Notebook: a four-helix minibinder on a c-type cytochrome

The most distinctive residue of this site was a methionine on the surface of a helix, just ahead of the Cys-Ala-Ser-Cys-His motif that holds the heme. The target was a c-type cytochrome from Pseudomonadota, a family of electron carriers. The structures and binding outcomes reported here were all computed, not measured.

Target sequence: MPQMTFPGRIRKPMAAGAALLALCTGALGADAEAGRSRYMLCASCHGGDGRSTVMPQYPKIAGQNAAYTVSALKAYKEGRRGGTFAALMAETAKSLSEEDMSNLAAYIATLDSK

That methionine is Met40. Around it lay Tyr39, Leu41, Ala43 and Ser44, along with Arg36 and Arg38, then Val54, Met55 and Tyr58 in a nearby loop, and Leu88, Glu91, Thr92 and Ser95 on a second helix. The surface was largely nonpolar, with a few charged and hydrogen-bonding groups among them.

The binder was a 66-residue minibinder, and its starting sequence served as the first baseline.

Starting design: QNVIEAFEKLSDLAKKVAMIIMYQLAEIGDEEETKQMLRNLIRAYRSFGSEEARKLAEFLEALLNQ

In silico complex, binder last:
């Protein structure tokens, strides 16, 4: 009676070492410390903490999702957002590079929302 | 201290911040609220810990004492 047995090899899908981690980290251009320096521009309206806004019409921004912050700053710079203070935000955003926006977004995301 | 001289000492970034602040002050209208906003901003920028922020605070102090 012929028996054919193939050795079953249990393959565990182990995460490949650093290569998989490098793929998951994506863009590394954001620098929260550089964002803190640029935040002088934002603090004039949103407060140093991102919550103590200078006027009640200014939104609190502390802890905001970084992707939303970048998208919003680009929209202001490109004139795609309206509202009572949109011109002020657009003027603020005109001096920001995309690197500045990424750095600001990283910093703002670290601010305590409460 | 001369407000114009204090403004001219500011970096390009700090000049832009100063112009934004002056625009906001014009929106308030009330003298006491304006002074209180300036005091709060001076305190905030003096706590930033940079030379650039310190010079901005000095400019705001010149405005307050005008």

In its model, helix 2 lay along Leu41, Ser44 and Thr92, helix 3 covered Met40 and Ala43, and helix 4 also touched Met40.

The first candidate carried V17I, M37E and Y45H. It was expected to reduce affinity sharply, and the baseline stayed. Val17 (helix 2) had touched Met40 and Leu41, Met37 (helix 3) had touched Val54, and Tyr45 (helix 3) had hydrogen-bonded to the backbone of Met40 and Ser44 while covering Met40 and Ala43. With the replacements, the model settled on no reliable placement. A charged Glu37 facing nonpolar Val54 was probably unfavorable, but the three changes could not be separated.

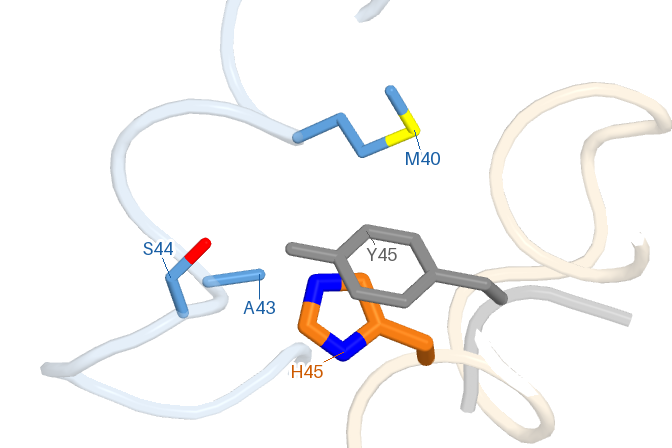
Close-up of Y45H with target residues Met40, Ala43 and Ser44; the old side chain is gray, the new one orange and the target's residues blue. Throughout, dashed lines are the polar contacts of just the one model drawn; the discussion ignores those that don't recur across predictions.

Next came V17T alone. It was expected to enhance affinity, and Thr17 became part of the baseline. Thr17 kept its contact with Leu41 but gave up Met40. Nearby, binder Leu13 moved from Leu41 to Arg38, and Ala53 let go of Met40. The contact list did not explain the gain, since more was lost than added.

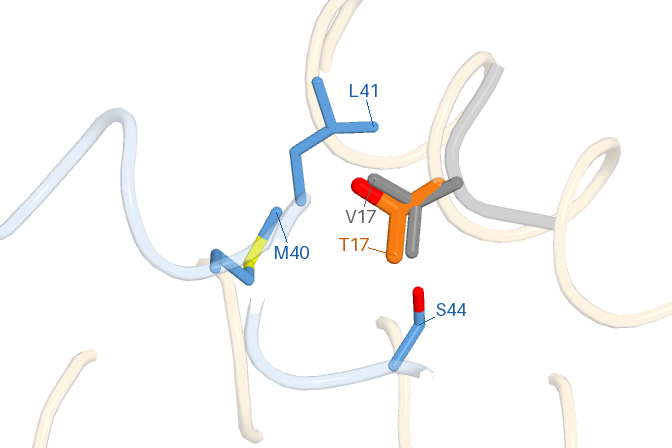
Close-up of V17T with target residues Met40, Leu41 and Ser44.

A candidate with A14V, Q24E, Y45H and E52R followed. Predicted affinity fell steeply, so nothing was kept. Gln24 (helix 2) had hydrogen-bonded to Tyr58 and to the backbone of Ser44, and had rested on Cys45 and Tyr58. Glu52 (helix 4) had lain against Met40, while Ala14 (helix 2) had only grazed it. No dependable pose remained. Glu24 brought a negative charge where a neutral amide had been, which may have hurt, though any of the four could have contributed.

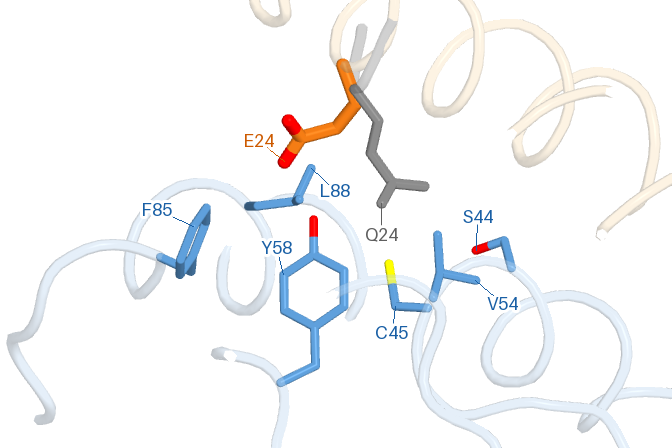
Close-up of Q24E, laid onto the earlier design's pose, with target residues Ser44, Cys45, Val54, Tyr58, Phe85 and Leu88.

L13M, I20Q, L41W and Y45T were then combined. This candidate was expected to reduce affinity by a wide margin, and the baseline held. Leu13 had touched Arg38 and Met40, Ile20 (helix 2) Leu88, and Leu41 of the binder (helix 3) Ser44. The model lost its confident placement. Thr45 lacked the aromatic ring that had covered Met40 and Ala43, a likely but unisolated cost.

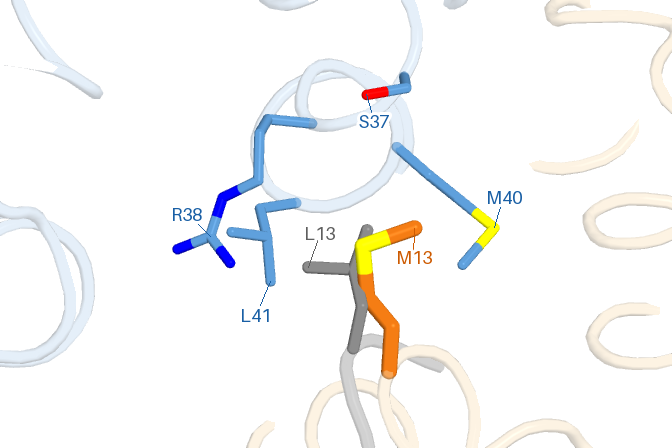
Close-up of L13M with target residues Ser37, Arg38, Met40 and Leu41.

F48D was tried by itself. A severe loss of affinity was predicted, and Phe48 stayed. Phe48 (helix 3) had covered Tyr39 and Met40 with its ring, while its backbone hydrogen-bonded to Arg36. Asp48 left no trustworthy pose. As the only change, it could be held responsible: a small, charged side chain probably suited this nonpolar patch poorly.

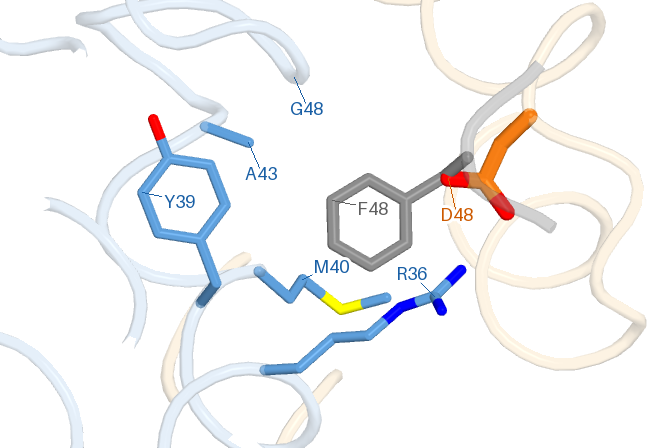
Close-up of F48D with target residues Arg36, Tyr39, Met40, Ala43 and Gly48.

The next candidate held K16E, I21E, F48L and E52Y. It too was expected to reduce affinity greatly, and was set aside. Lys16 (helix 2) had formed a salt bridge with Glu91 and a hydrogen bond to its backbone; Ile21 (helix 2) had rested on Ser44. The binder now sat differently: Glu16 had no steady contact, Glu21 only grazed Phe85, Ala87 and Leu88, Leu48 moved to Glu91 and Thr92, and Tyr52 moved to Glu91. Glu16 would be expected to repel Glu91, one plausible reason among several.

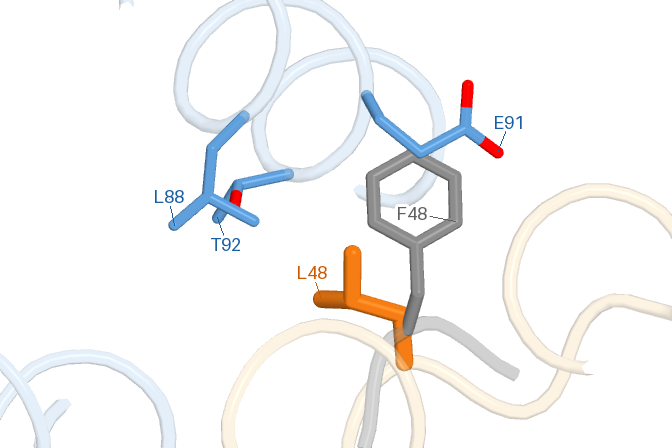
Close-up of F48L, with the old binder laid onto the new pose and target residues Leu88, Glu91 and Thr92.

L13I, K16R, Y23M and F48A were made together. Affinity was predicted to drop heavily, and the baseline was unchanged. Tyr23 (helix 2) had rested on Leu88; the other three positions had held the contacts already described. None could be placed with confidence afterward. Arg16 kept the positive charge, so charge loss there was not the explanation; the much smaller Ala48 may have left Met40 poorly covered.

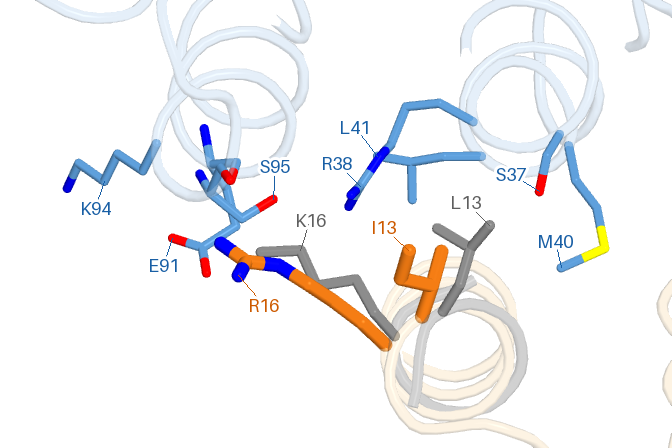
Close-up of K16R and L13I, laid onto the earlier design's pose, with target residues Ser37, Arg38, Met40, Leu41, Glu91, Lys94 and Ser95.

Then I20A, Y45A and F48Y were introduced. The candidate was expected to reduce affinity severely and was not adopted. Ala20 and Ala45 were much smaller than the residues they replaced, and Ala45 could no longer make Tyr45's side-chain hydrogen bonds to the backbone of Met40 and Ser44. That probably weakened the center of the site, but the modelled pose was too uncertain to show which replacement mattered most.

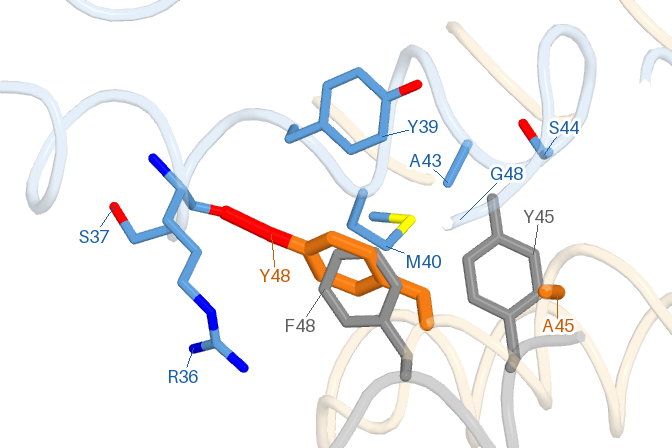
Close-up of F48Y and Y45A with target residues Arg36, Ser37, Tyr39, Met40, Ala43, Ser44 and Gly48.

A candidate with T17V, M22L, F48M and E52D came next. Its predicted affinity was far below the baseline's, which remained in place. T17V restored the starting residue, Met22 (helix 2) had made no steady contact, and Asp52 kept the charge of Glu52 on a shorter side chain. Met48 was nonpolar but not aromatic, so losing the ring may have mattered. With no confident pose, the contacts could not settle it.

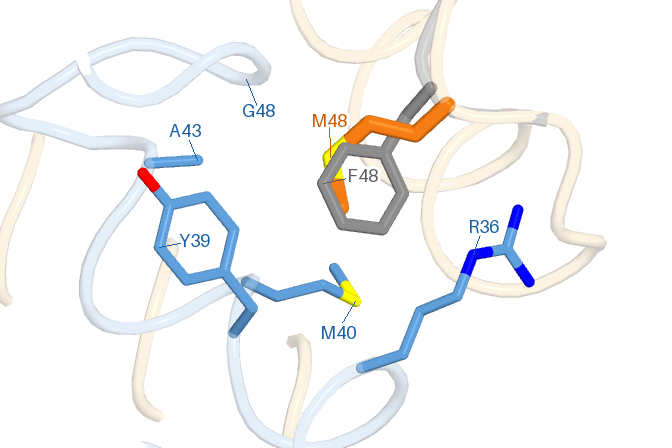
Close-up of F48M with target residues Arg36, Tyr39, Met40, Ala43 and Gly48.

Q24Y, Y45D, F48M and G49L were combined. Once more the candidate was expected to reduce affinity drastically, and none of it was carried forward. Gly49, in a loop, had only brushed Arg36. Tyr24 replaced the amide that had bonded to Ser44 and Tyr58, and Asp45 replaced a ring with a small charged group. Asp45 was probably ill suited to Met40 and Ala43, though the pose was unreliable and the effects were shared.

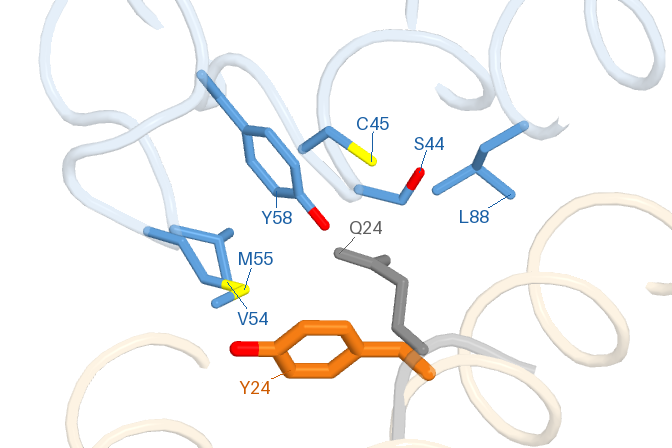
Close-up of Q24Y, laid onto the earlier design's pose, with target residues Ser44, Cys45, Val54, Met55, Tyr58 and Leu88.

L13I, L41P, F48I and E52R formed the following candidate. A very large loss was predicted, leaving the baseline as it was. The clearest suspect was Pro41: proline generally disrupts the middle of a helix, and this one fell within helix 3, which also carried Tyr45 and Phe48. No firm contacts remained to test that idea.

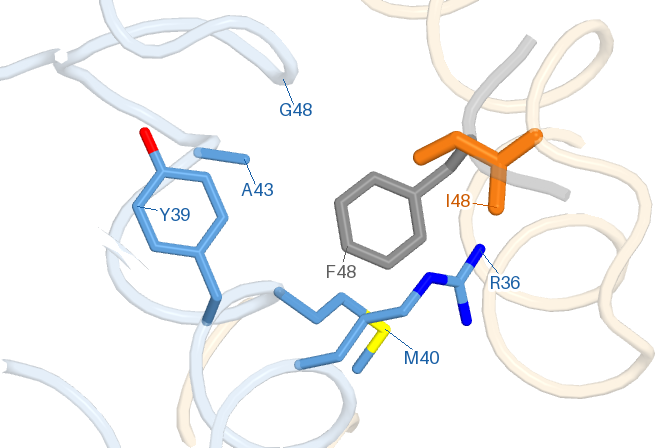
Close-up of F48I, laid onto the earlier design's pose, with target residues Arg36, Tyr39, Met40, Ala43 and Gly48.

With T34S, M37F and F48Y, the candidate was expected to reduce affinity plainly, though less than those that lost their pose. The baseline stood. Residue 34 (helix 3) touched nothing steadily before or after. Phe37 kept Val54 but lost Met55. Tyr48 gained a hydrogen bond to the backbone of Met40 and still covered Met40, but lost Tyr39 and the backbone bond to Arg36. Lys16 also lost its bond to the Glu91 backbone, and Gln24 its packing on Tyr58. The new hydrogen bond apparently did not make up for these losses.

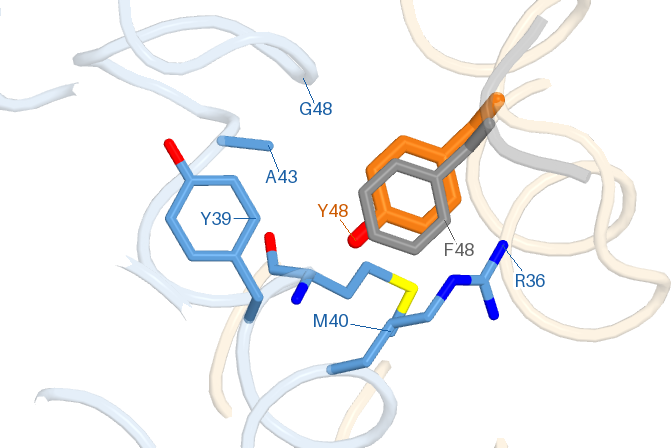
Close-up of F48Y with target residues Arg36, Tyr39, Met40, Ala43 and Gly48.

T17V, F48M, E58D and L60A were tested next. Affinity was predicted to fall, again without collapse of the pose, and the replacements were dropped. Val17 regained Met40 and kept Leu41, but Met48 left Arg36, Tyr39 and Met40 for Gly48. Positions 58 and 60 (helix 4) had no steady contact either way. Leu13, Tyr23 and Ile28 gained contacts, while Lys16 lost both bonds to Glu91 and Ile21 lost Ser44. Losing the aromatic cover on Met40 was a likely part of the cost.

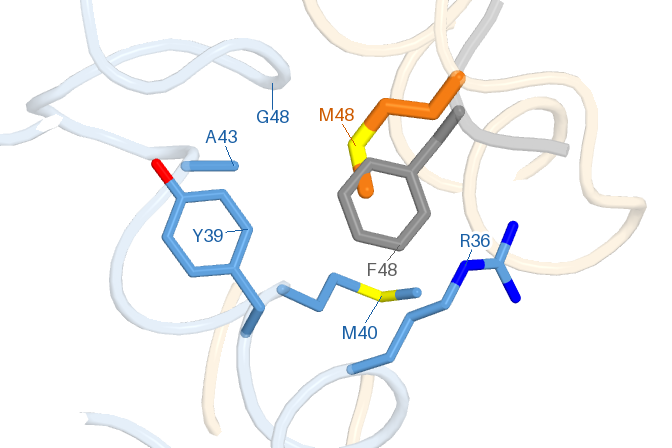
Close-up of F48M with target residues Arg36, Tyr39, Met40, Ala43 and Gly48.

L13K, Q24E, L41M and F48H came together. The candidate was expected to reduce affinity very strongly, and the baseline persisted. Lys13 placed a positive charge where Leu13 had rested on Arg38, so repulsion was plausible. The unreliable pose left its share unknown.

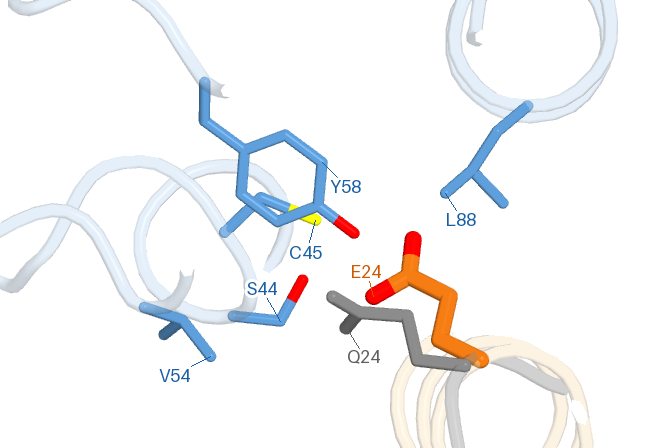
Close-up of Q24E, laid onto the earlier design's pose, with target residues Ser44, Cys45, Val54, Tyr58 and Leu88.

I20F was made alone. It was expected to reduce affinity, and Ile20 was retained. Phe20 exchanged Leu88 for Leu41, Glu91 and Thr92, yet Lys16 lost both its bonds to Glu91 and Gln24 lost Cys45. The bulkier ring probably disturbed its neighbors.

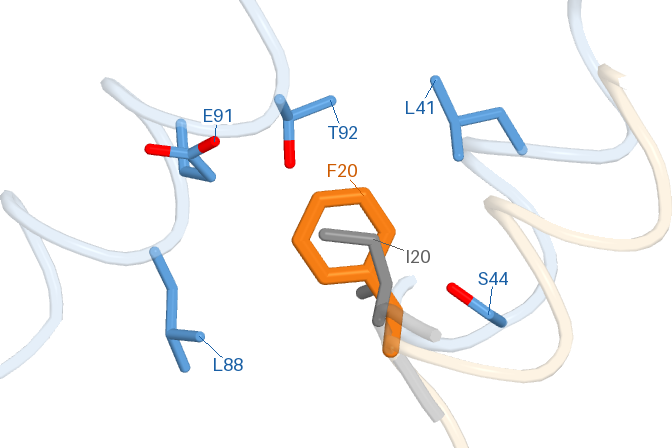
Close-up of I20F with target residues Leu41, Ser44, Leu88, Glu91 and Thr92.

T17M was another single replacement. The prediction was a profound loss, and Thr17 remained. Thr17 had rested on Leu41; with Met17 there was no confident pose. The longer side chain may have been too large for this spot.

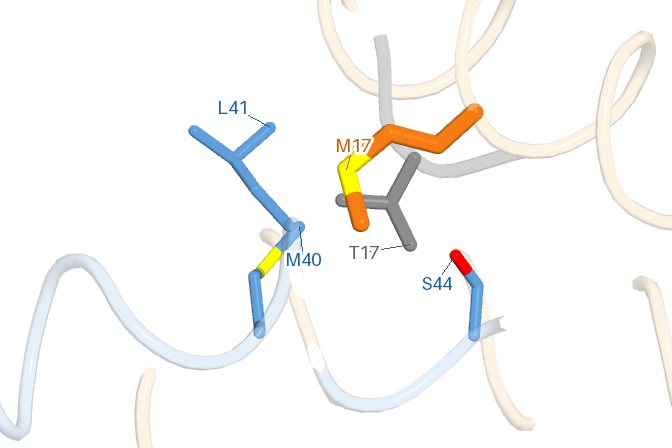
Close-up of T17M with target residues Met40, Leu41 and Ser44.

Q1S, M22L and E27M were then joined. This candidate was expected to enhance affinity, and all three entered the baseline. Residues 1 (in a loop) and 22 touched nothing steadily before or after. Position 27 (helix 2) went from no steady contact to resting on Phe85, a nonpolar pairing that probably helped, although the three were not separated.

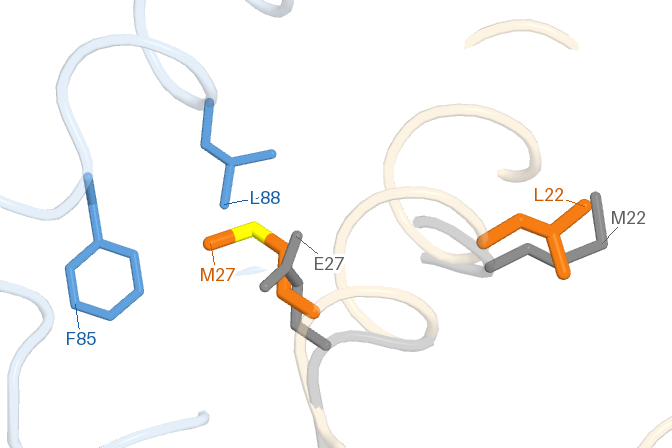
Close-up of E27M and M22L with target residues Phe85 and Leu88.

V3P, Y23L, A44I and E52D followed. Predicted affinity rose, and all four were carried forward. Leu23 kept Leu88 and added Glu91. Ile44 (helix 3) made only glancing contact with Ala43, Gly47, Gly48 and Val54, Asp52 still touched Met40, and residue 3 (helix 1) stayed clear of the target. The modest contact changes gave no single replacement the credit.

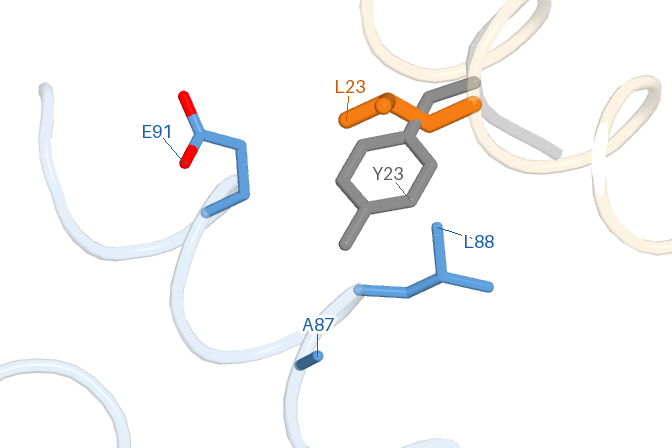
Close-up of Y23L with target residues Ala87, Leu88 and Glu91.

This last baseline was the overall best, with a predicted affinity far above that of the start. It carried Q1S, V3P, V17T, M22L, Y23L, E27M, A44I and E52D.

Final design: SNPIEAFEKLSDLAKKTAMIILLQLAMIGDEEETKQMLRNLIRIYRSFGSEDARKLAEFLEALLNQ

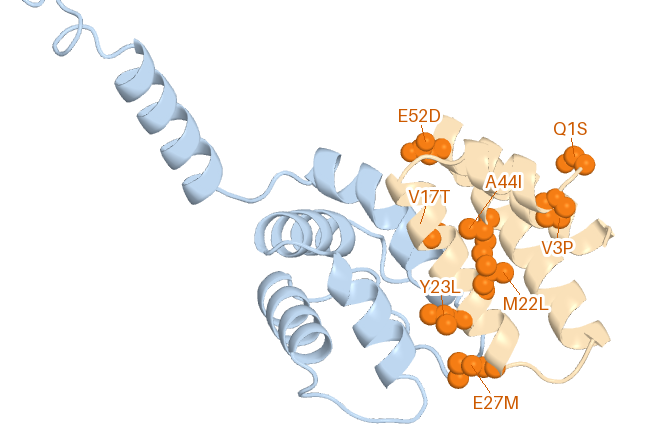
The whole final complex, with the target pale blue, the binder pale orange and the side chains that differ from the start shown as orange spheres.

What this target wants, as far as the predictions go, is a nonpolar, aromatic cover over Met40. They favor Phe at 48: Asp alone was sharply worse, and every group containing Leu, Ala, Tyr, Met, Ile or His there also lost. Tyr at 45 is favored for its ring and its hydrogen bonds to the backbone of Met40 and Ser44; His, Thr, Ala and Asp all fared badly, but always in company. Gln at 24 is likewise favored for bonding to Ser44 and Tyr58, with Glu and Tyr tested only in groups. Along helix 2, Thr suits position 17 better than Val or Met, and Ile suits position 20 better than Phe. Leu at 13, Met at 37 and Leu at 41 remain the safer nonpolar choices, on less direct evidence. Met at 27 and Leu at 23, near Phe85 and Leu88, came with gains but were not isolated. The predictions advise against putting charge into the nonpolar center, extra bulk at 17 or 20, or, less certainly, a negative charge at 16 near Glu91.